User: The target is an RNA polymerase sigma-70 region 2 domain-containing protein from the Terrabacteria group.

Target sequence: MLQITEELVEKLRNKDEEAFQKIYNAYVKLIYHIAYSYTYNKEDAEDIVSEVFMKVMHSIHSYQENGKFKEWISMITRNVSLNFITRDKNKDIFKDDERIQKEKCNHSSNNEMIMMFEEFLDKDTTSIMILRFIYNYKFKDIAVILNMTIGKVQSLYYDGLDKLRKVY

Starting minibinder: MSEERIEEVEELVQEAYEKLMDEAEEIADEDGDDEAAKREVRKIIFKAHVFVILFMAAKMDGDEELMDDVEEKLRKVL

Here is the predicted structure of the unmutated complex.
Amino acid sequence: MLQITEELVEKLRNKDEEAFQKIYNAYVKLIYHIAYSYTYNKEDAEDIVSEVFMKVMHSIHSYQENGKFKEWISMITRNVSLNFITRDKNKDIFKDDERIQKEKCNHSSNNEMIMMFEEFLDKDTTSIMILRFIYNYKFKDIAVILNMTIGKVQSLYYDGLDKLRKVY
Amino acid sequence: MSEERIEEVEELVQEAYEKLMDEAEEIADEDGDDEAAKREVRKIIFKAHVFVILFMAAKMDGDEELMDDVEEKLRKVL
């Protein structure tokens, strides 16, 4: 992953296009995966990605480089995602709801797996399973994405596996 | 854990997944509006996905005990 330096941050503050492209390329997948874990919808996650980068460009002026840029951008992504799903007054309309049907018609086994995690596991454990199995993140990276200790991530992961073993 | 062991169990997972999904489809086709049938279909589909998840966990974590457990359960389905 791109090394974030004070020099790169300062270029980003000055709206350097090359610096923005480096940050975008380094983080777009991470931001998308976090957003998808909240929305379970590709188009909504893409909208959140755009909103996150706009927020990053605005908020970078107050960011102090301290080696925690990944946590910072992940926190912004979680906040934007939470606002998105809580403020979207069209969710009741979507119960009827061509968007959900189109997701099911287009779905891969990943979407069905995610829905099963949601039914059976709590939100934090579900997020861990998605990041682990669908997106192949290591436990240390999952800890950063979800703002948890690696020990808590591992504890929830193995407890989740134990719950799944009771099903079969 | 050898690649040969992983491939062997993976083939069992694929066979069991297909078998369980076919069973779920038959129930849905025959009794699809019945609430008891809908619950049975959901349980079968969930079971099929649990096999995939636990196989992936055993492979990624190098957990031979979990892999043995997964294989044992798969052979009961097949």

Advisor: Every structure and binding effect discussed here is a computational prediction, not a measurement.

User: Take p.Asp61Leu/p.Leu66Ile. Binder Asp61 makes a salt bridge with target Arg132 and a hydrogen bond to Tyr157, while binder Leu66 rests against target Arg165. Would this bind weaker than the starting design, or stronger?

Advisor: Much weaker, by prediction, so the start remains the incumbent. No reliable pose emerges. Leucine can make neither of aspartate's polar bonds, a plausible cost, though the isoleucine may contribute.

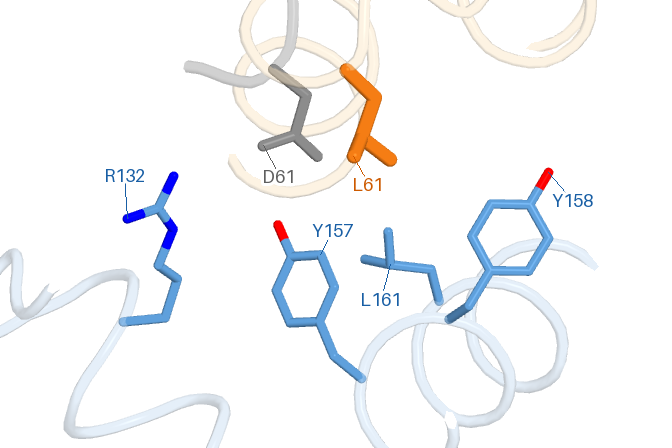
Binder p.Asp61Leu near target Arg132, Tyr157 and Tyr158, with the old side chain gray, the new one orange and target residues blue. Only one of the repeated predictions is pictured each time, with dashes for its possible hydrogen bonds; only those that persist from model to model count as bonds in the text.

User: Binder Val70, in helix 3, lies against target Tyr168. Is p.Val70His something I'd regret ordering?

Advisor: Probably; predicted binding gets worse. The model cannot place this binder confidently. A larger, polar ring may be a poor substitute for compact, nonpolar valine beside the tyrosine.

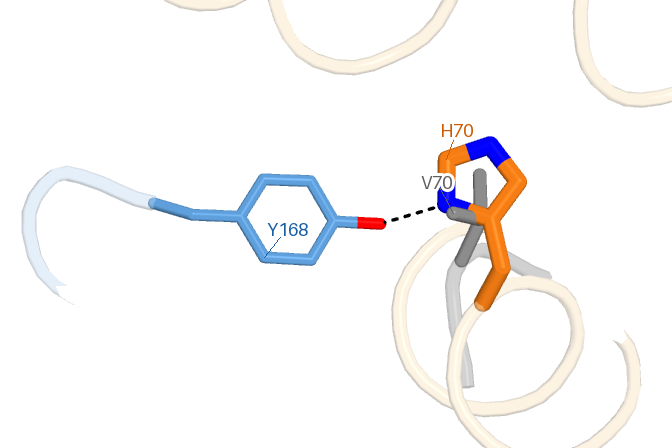
Binder p.Val70His beside target Tyr168.

User: Binder His49 touches target Glu112 and Met113, and binder Leu66 touches target Arg165. Which way does binding move with p.His49Ala/p.Leu66Tyr?

Advisor: Upward: computed binding improves, making this the incumbent. Ala49 keeps the Met113 contact and Tyr66 the Arg165 contact, while binder Asp61 gains a hydrogen bond to target Tyr158. A smaller residue at 49 may let helix 2 settle better, but neither replacement is tested alone.

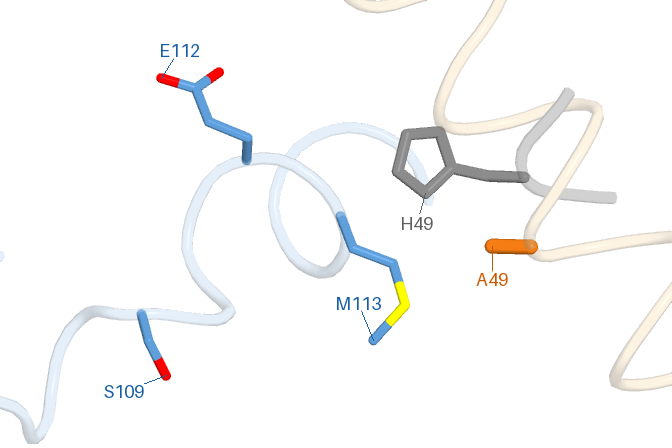
Binder p.His49Ala near target Ser109, Glu112 and Met113.

User: Binder Lys47 leans on target Tyr168, and binder Leu54 on target Arg165. Does p.Lys47Ile/p.Leu54Asp outperform the incumbent?

Advisor: No, it is predicted to underperform, and its pose is uncertain. Aspartate might seem a partner for arginine, but position 54 also faces target leucines, where shielding a charge from water could be costly. Ile47 may share the blame.

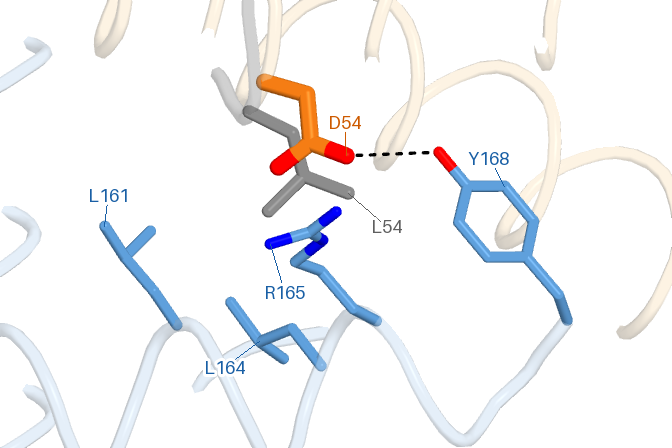
Binder p.Leu54Asp among target Leu161, Leu164, Arg165 and Tyr168.

User: Binder Phe46 contacts target Met116, Phe117, Phe120 and Tyr168. Would p.Phe46Asn bind weaker or stronger?

Advisor: Much stronger, the prediction says, and it becomes the incumbent. Asn46 still touches Met116 and Phe120, but the pose shifts. Binder Tyr17 now hydrogen-bonds to target Glu112, binder Ile45 packs against that glutamate, and the backbone of binder Lys43 bonds to Tyr168. Despite its hydrophobic contacts, the bulky ring may have prevented this seating.

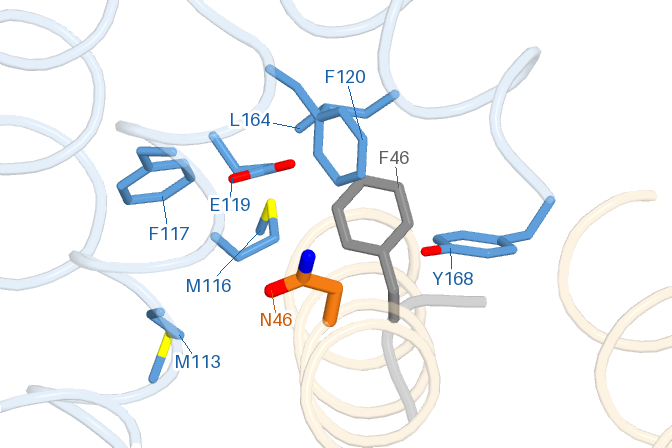
Binder p.Phe46Asn near target Met116, Phe117, Phe120 and Tyr168.

User: Binder Ala49 now touches target Met116, and binder Ile53 meets target Met113, Phe117 and Phe133. Would I regret p.Ala49Trp/p.Ile53Tyr?

Advisor: Probably; modelled binding gets far worse. Trp49 adds contacts with target Glu112 and Met113, and Tyr53 with Met116, but binder Tyr17 loses its bond to Glu112. Two large rings may crowd the helix's fit, so touching more residues need not help.

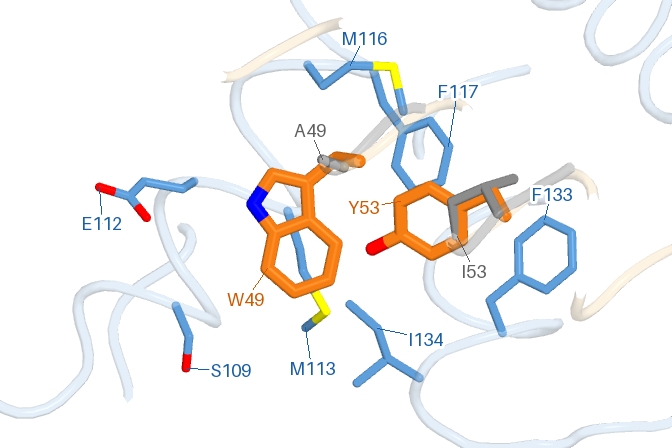
Binder p.Ala49Trp/p.Ile53Tyr against target Glu112, Met113, Met116, Phe117 and Phe133.

User: Binder Leu54 sits against target Arg165, and binder Asp61 hydrogen-bonds to target Tyr158. Give the direction of any change for p.Leu54Ala/p.Asp61Tyr.

Advisor: Steeply downward in the prediction, with no trustworthy pose. Alanine removes nonpolar surface, and tyrosine puts a large neutral ring where a small acid sat near target Arg132. Either could be responsible.

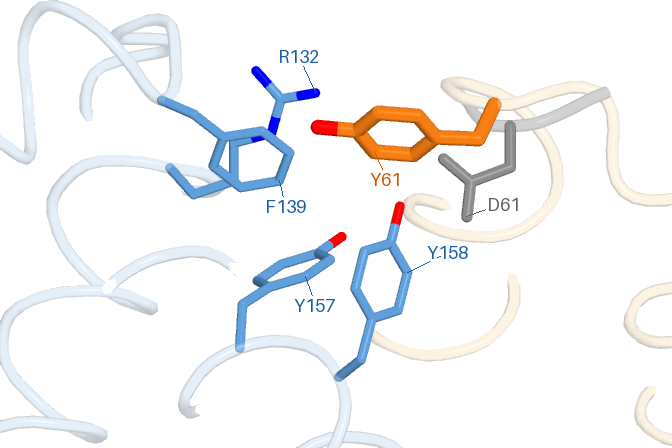
Binder p.Asp61Tyr near target Arg132, Tyr157 and Tyr158, with the variant laid onto the earlier design's pose.

User: Binder Met21, in helix 1, only grazes target Glu112, while binder Met56 contacts target Phe133. Does p.Met21Lys/p.Met56Lys beat the incumbent?

Advisor: Yes, it is expected to bind better and takes over. Lys21 forms a salt bridge with Glu112, and Lys56 still lies against Phe133, presumably through its hydrocarbon stem. The new charge pair is an appealing explanation, though its effect is not isolated.

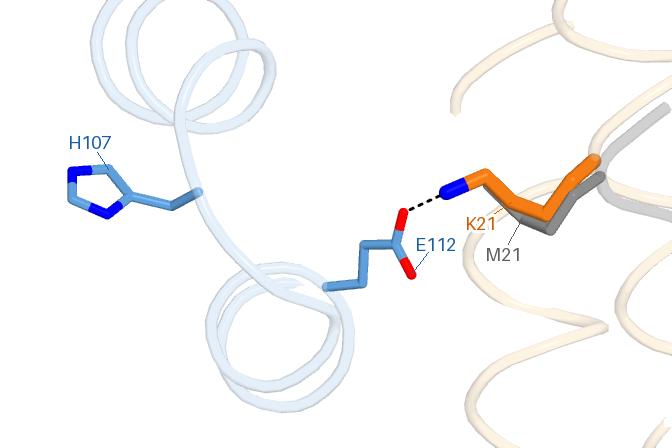
Binder p.Met21Lys near target His107 and Glu112.

User: Binder Arg42 touches target Met115, and binder Ile45 touches target Glu112. Weaker or stronger with p.Arg42Gln/p.Ile45Asn?

Advisor: Far weaker, going by the model. Neither new residue holds a steady contact, and binder Asn46 and Val50 lose touch with target Phe120 and Leu164, respectively. Trading reach and nonpolar surface for amides probably loosens this end of helix 2.

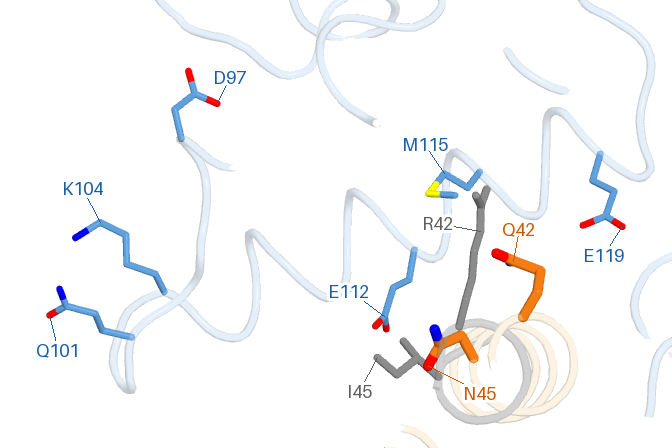
Binder p.Arg42Gln/p.Ile45Asn near target Glu112, Met115 and Glu119.

User: Binder Ala49 meets target Met113 and Met116; binder Val50 nestles among target Met116, Phe120, Leu164 and Tyr168. Is p.Ala49Lys/p.Val50Leu an order I'd regret?

Advisor: Probably; predicted binding falls sharply, and no dependable pose is found. Both replacements enlarge residues in the middle of the interface, and one brings a charge toward the methionines. Crowding is a reasonable guess.

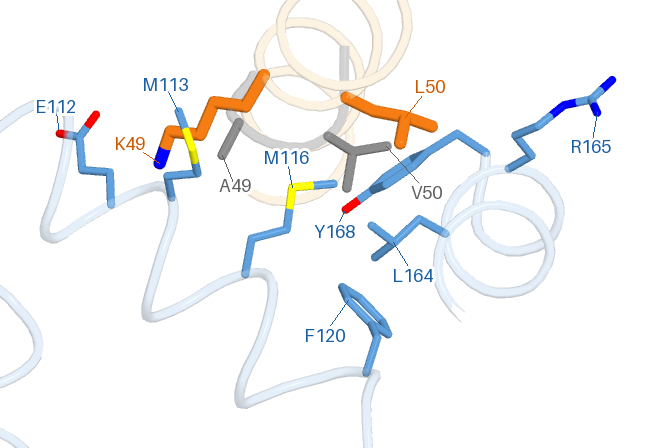
Binder p.Ala49Lys/p.Val50Leu near target Met113, Met116, Phe120 and Leu164.

User: Binder Val52 just brushes target Met113, and binder Leu54 contacts target Arg165. Which direction for p.Val52Leu/p.Leu54Phe?

Advisor: Downward: computed binding deteriorates. Leu52 remains marginal, while Phe54 spreads across target Leu161, Leu164, Arg165 and Tyr168. However, binder Ala57 loses Leu161 and binder Asp61 loses its bond to target Tyr158, suggesting that the ring may displace its neighbors.

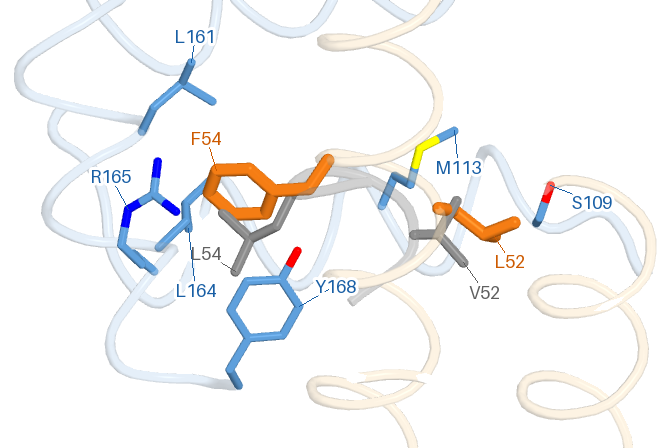
Binder p.Val52Leu/p.Leu54Phe near target Met113, Leu161, Leu164, Arg165 and Tyr168.

User: Binder Val50 has target Met116, Phe120, Leu164 and Tyr168 around it, and binder Lys73 touches Tyr168 and hydrogen-bonds to its backbone. Does p.Val50Ala/p.Lys73Arg outperform the incumbent?

Advisor: No, it underperforms in the prediction. Arg73 bonds to the backbones of both target Arg165 and Tyr168, but Ala50 no longer reaches Phe120 or Leu164. An underfilled hydrophobic pocket may outweigh the added bond.

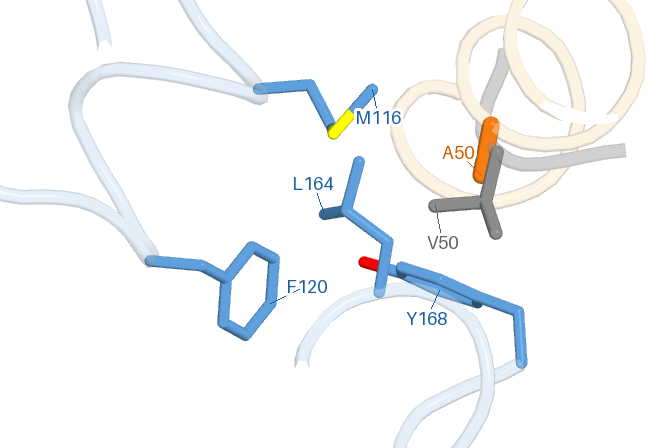
Binder p.Val50Ala among target Met116, Phe120, Leu164 and Tyr168.

User: Binder Lys47 rests on target Tyr168, and binder Ile53 on target Met113, Met116, Phe117 and Phe133. Would p.Lys47Arg/p.Ile53Trp bind weaker or stronger?

Advisor: Much weaker, as modelled. Arg47 only skims Tyr168, and Trp53 trades Met116 for target Ile134. The pose shifts, and binder Tyr17, Lys21 and Ile45 lose their interactions with target Glu112. As with tyrosine, a large ring at 53 probably disturbs the seating.

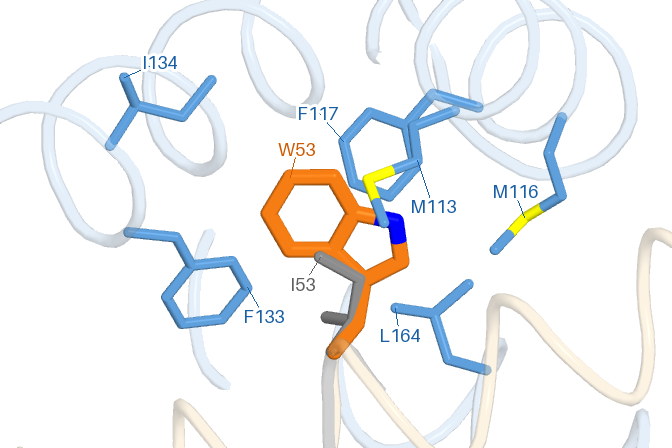
Binder p.Ile53Trp near target Met113, Phe117, Phe133 and Ile134, with the old binder laid onto the new pose.

User: Binder Arg42 contacts target Met115, and binder Leu54 contacts target Arg165. Would I regret p.Arg42Pro/p.Leu54Met?

Advisor: Probably; expected binding gets far worse. Met54 extends to target Leu161, Leu164 and Tyr168, but Pro42 has no lasting contact. Proline can also disrupt a helix, although the large drop with glutamine here suggests that losing arginine may itself matter. Both results involve a second replacement.

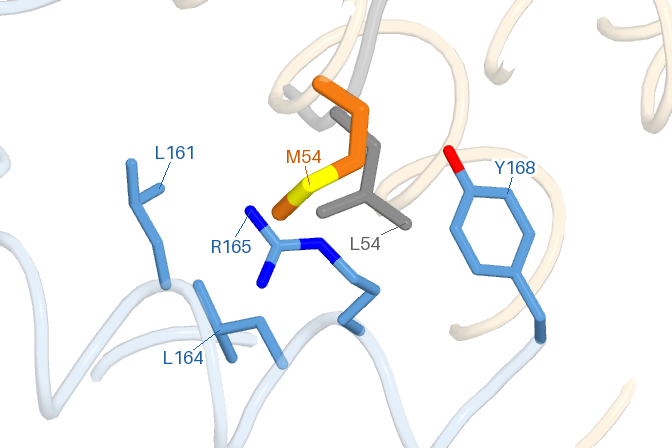
Binder p.Leu54Met among target Leu161, Leu164, Arg165 and Tyr168.

User: Binder Tyr66 lies against target Arg165, which forms a salt bridge with binder Asp69. Indicate the direction for p.Tyr66Leu/p.Asp69Glu.

Advisor: Upward: predicted binding improves, and this becomes the incumbent. The restored Leu66 makes only glancing contact. Glu69 keeps the salt bridge and also packs against and hydrogen-bonds to target Tyr168. Its extra methylene may help it serve both partners, though the two replacements share the credit.

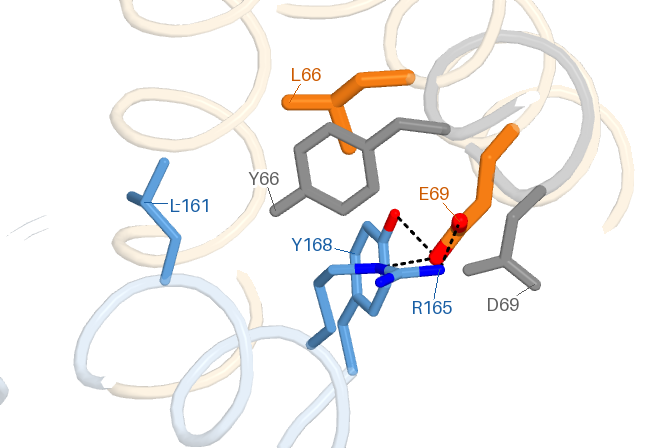
Binder p.Tyr66Leu/p.Asp69Glu near target Leu161, Arg165 and Tyr168.

User: Binder Glu25 has no steady target contact, and binder Val70 touches target Tyr168. Does p.Glu25Arg/p.Val70Ile do better than the incumbent?

Advisor: No, it is computed to bind less well. Arg25 finds no steady partner, Ile70 keeps Tyr168, and binder Asp61 stops packing against target Tyr157. These contacts do not clearly explain the decline.

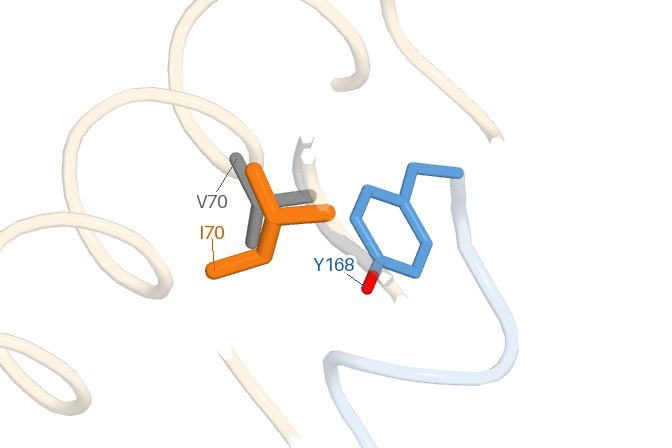
Binder p.Val70Ile beside target Tyr168.

User: Binder Leu54 now spans target Leu164, Arg165 and Tyr168, with binder Glu25 still making no steady contact. Weaker or stronger for p.Glu25Gln/p.Leu54Val?

Advisor: Weaker, the model suggests. Gln25 stays unengaged, and Val54 retains only Tyr168. Valine seems too short to cover the patch, though losing the charge at 25 could also matter.

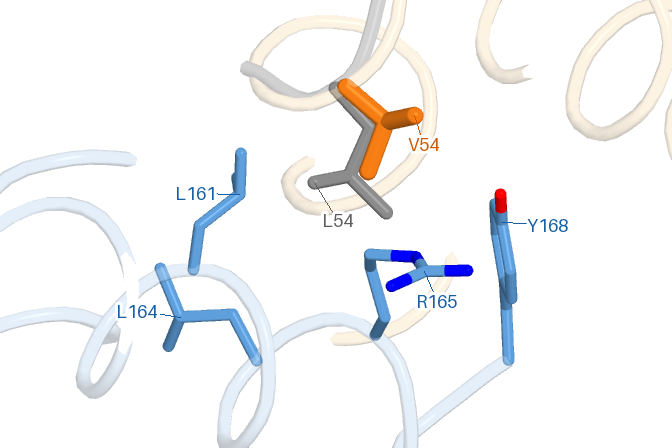
Binder p.Leu54Val near target Leu161, Leu164, Arg165 and Tyr168.

User: Which design comes out best overall?

Advisor: The incumbent, carrying p.Met21Lys/p.Phe46Asn/p.His49Ala/p.Met56Lys/p.Asp69Glu, with Leu66 restored. It has a confidently modelled interface and is predicted to bind far better than the start.

Final sequence: MSEERIEEVEELVQEAYEKLKDEAEEIADEDGDDEAAKREVRKIINKAAVFVILFKAAKMDGDEELMDEVEEKLRKVL

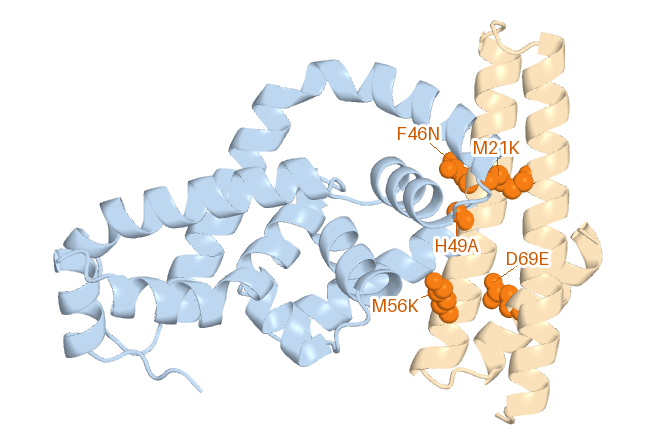
The whole final complex, target pale blue and binder pale orange, with side chains that differ from the start as orange spheres.

User: What does this target want from a binder?

Advisor: The predictions favor modestly sized nonpolar side chains along helix 2. Binder Ala49 lies against target Met113 and Met116, Val50 against Met116 and Leu164, Ile53 against Phe117 and Phe133, and Leu54 across Leu164, Arg165 and Tyr168. At binder position 46, asparagine is clearly favored over phenylalanine, and it ends up hydrogen-bonded to target Glu119.

Around that core, they favor matched polar partners: binder Tyr17 and Lys21 for target Glu112, binder Arg42 for target Glu119, binder Asp61 for target Arg132 and Tyr157, and binder Glu69 for target Arg165 and Tyr168. Binder Val70 also suits that tyrosine.

They disfavor bulk at binder positions 49 and 53, resizing Val50, enlarging Val70, and replacing Arg42, Leu54 or Asp61. Most of that evidence comes from paired replacements, so individual preferences remain inferences, but the recurring pattern favors side chains that fit without unseating their neighbors.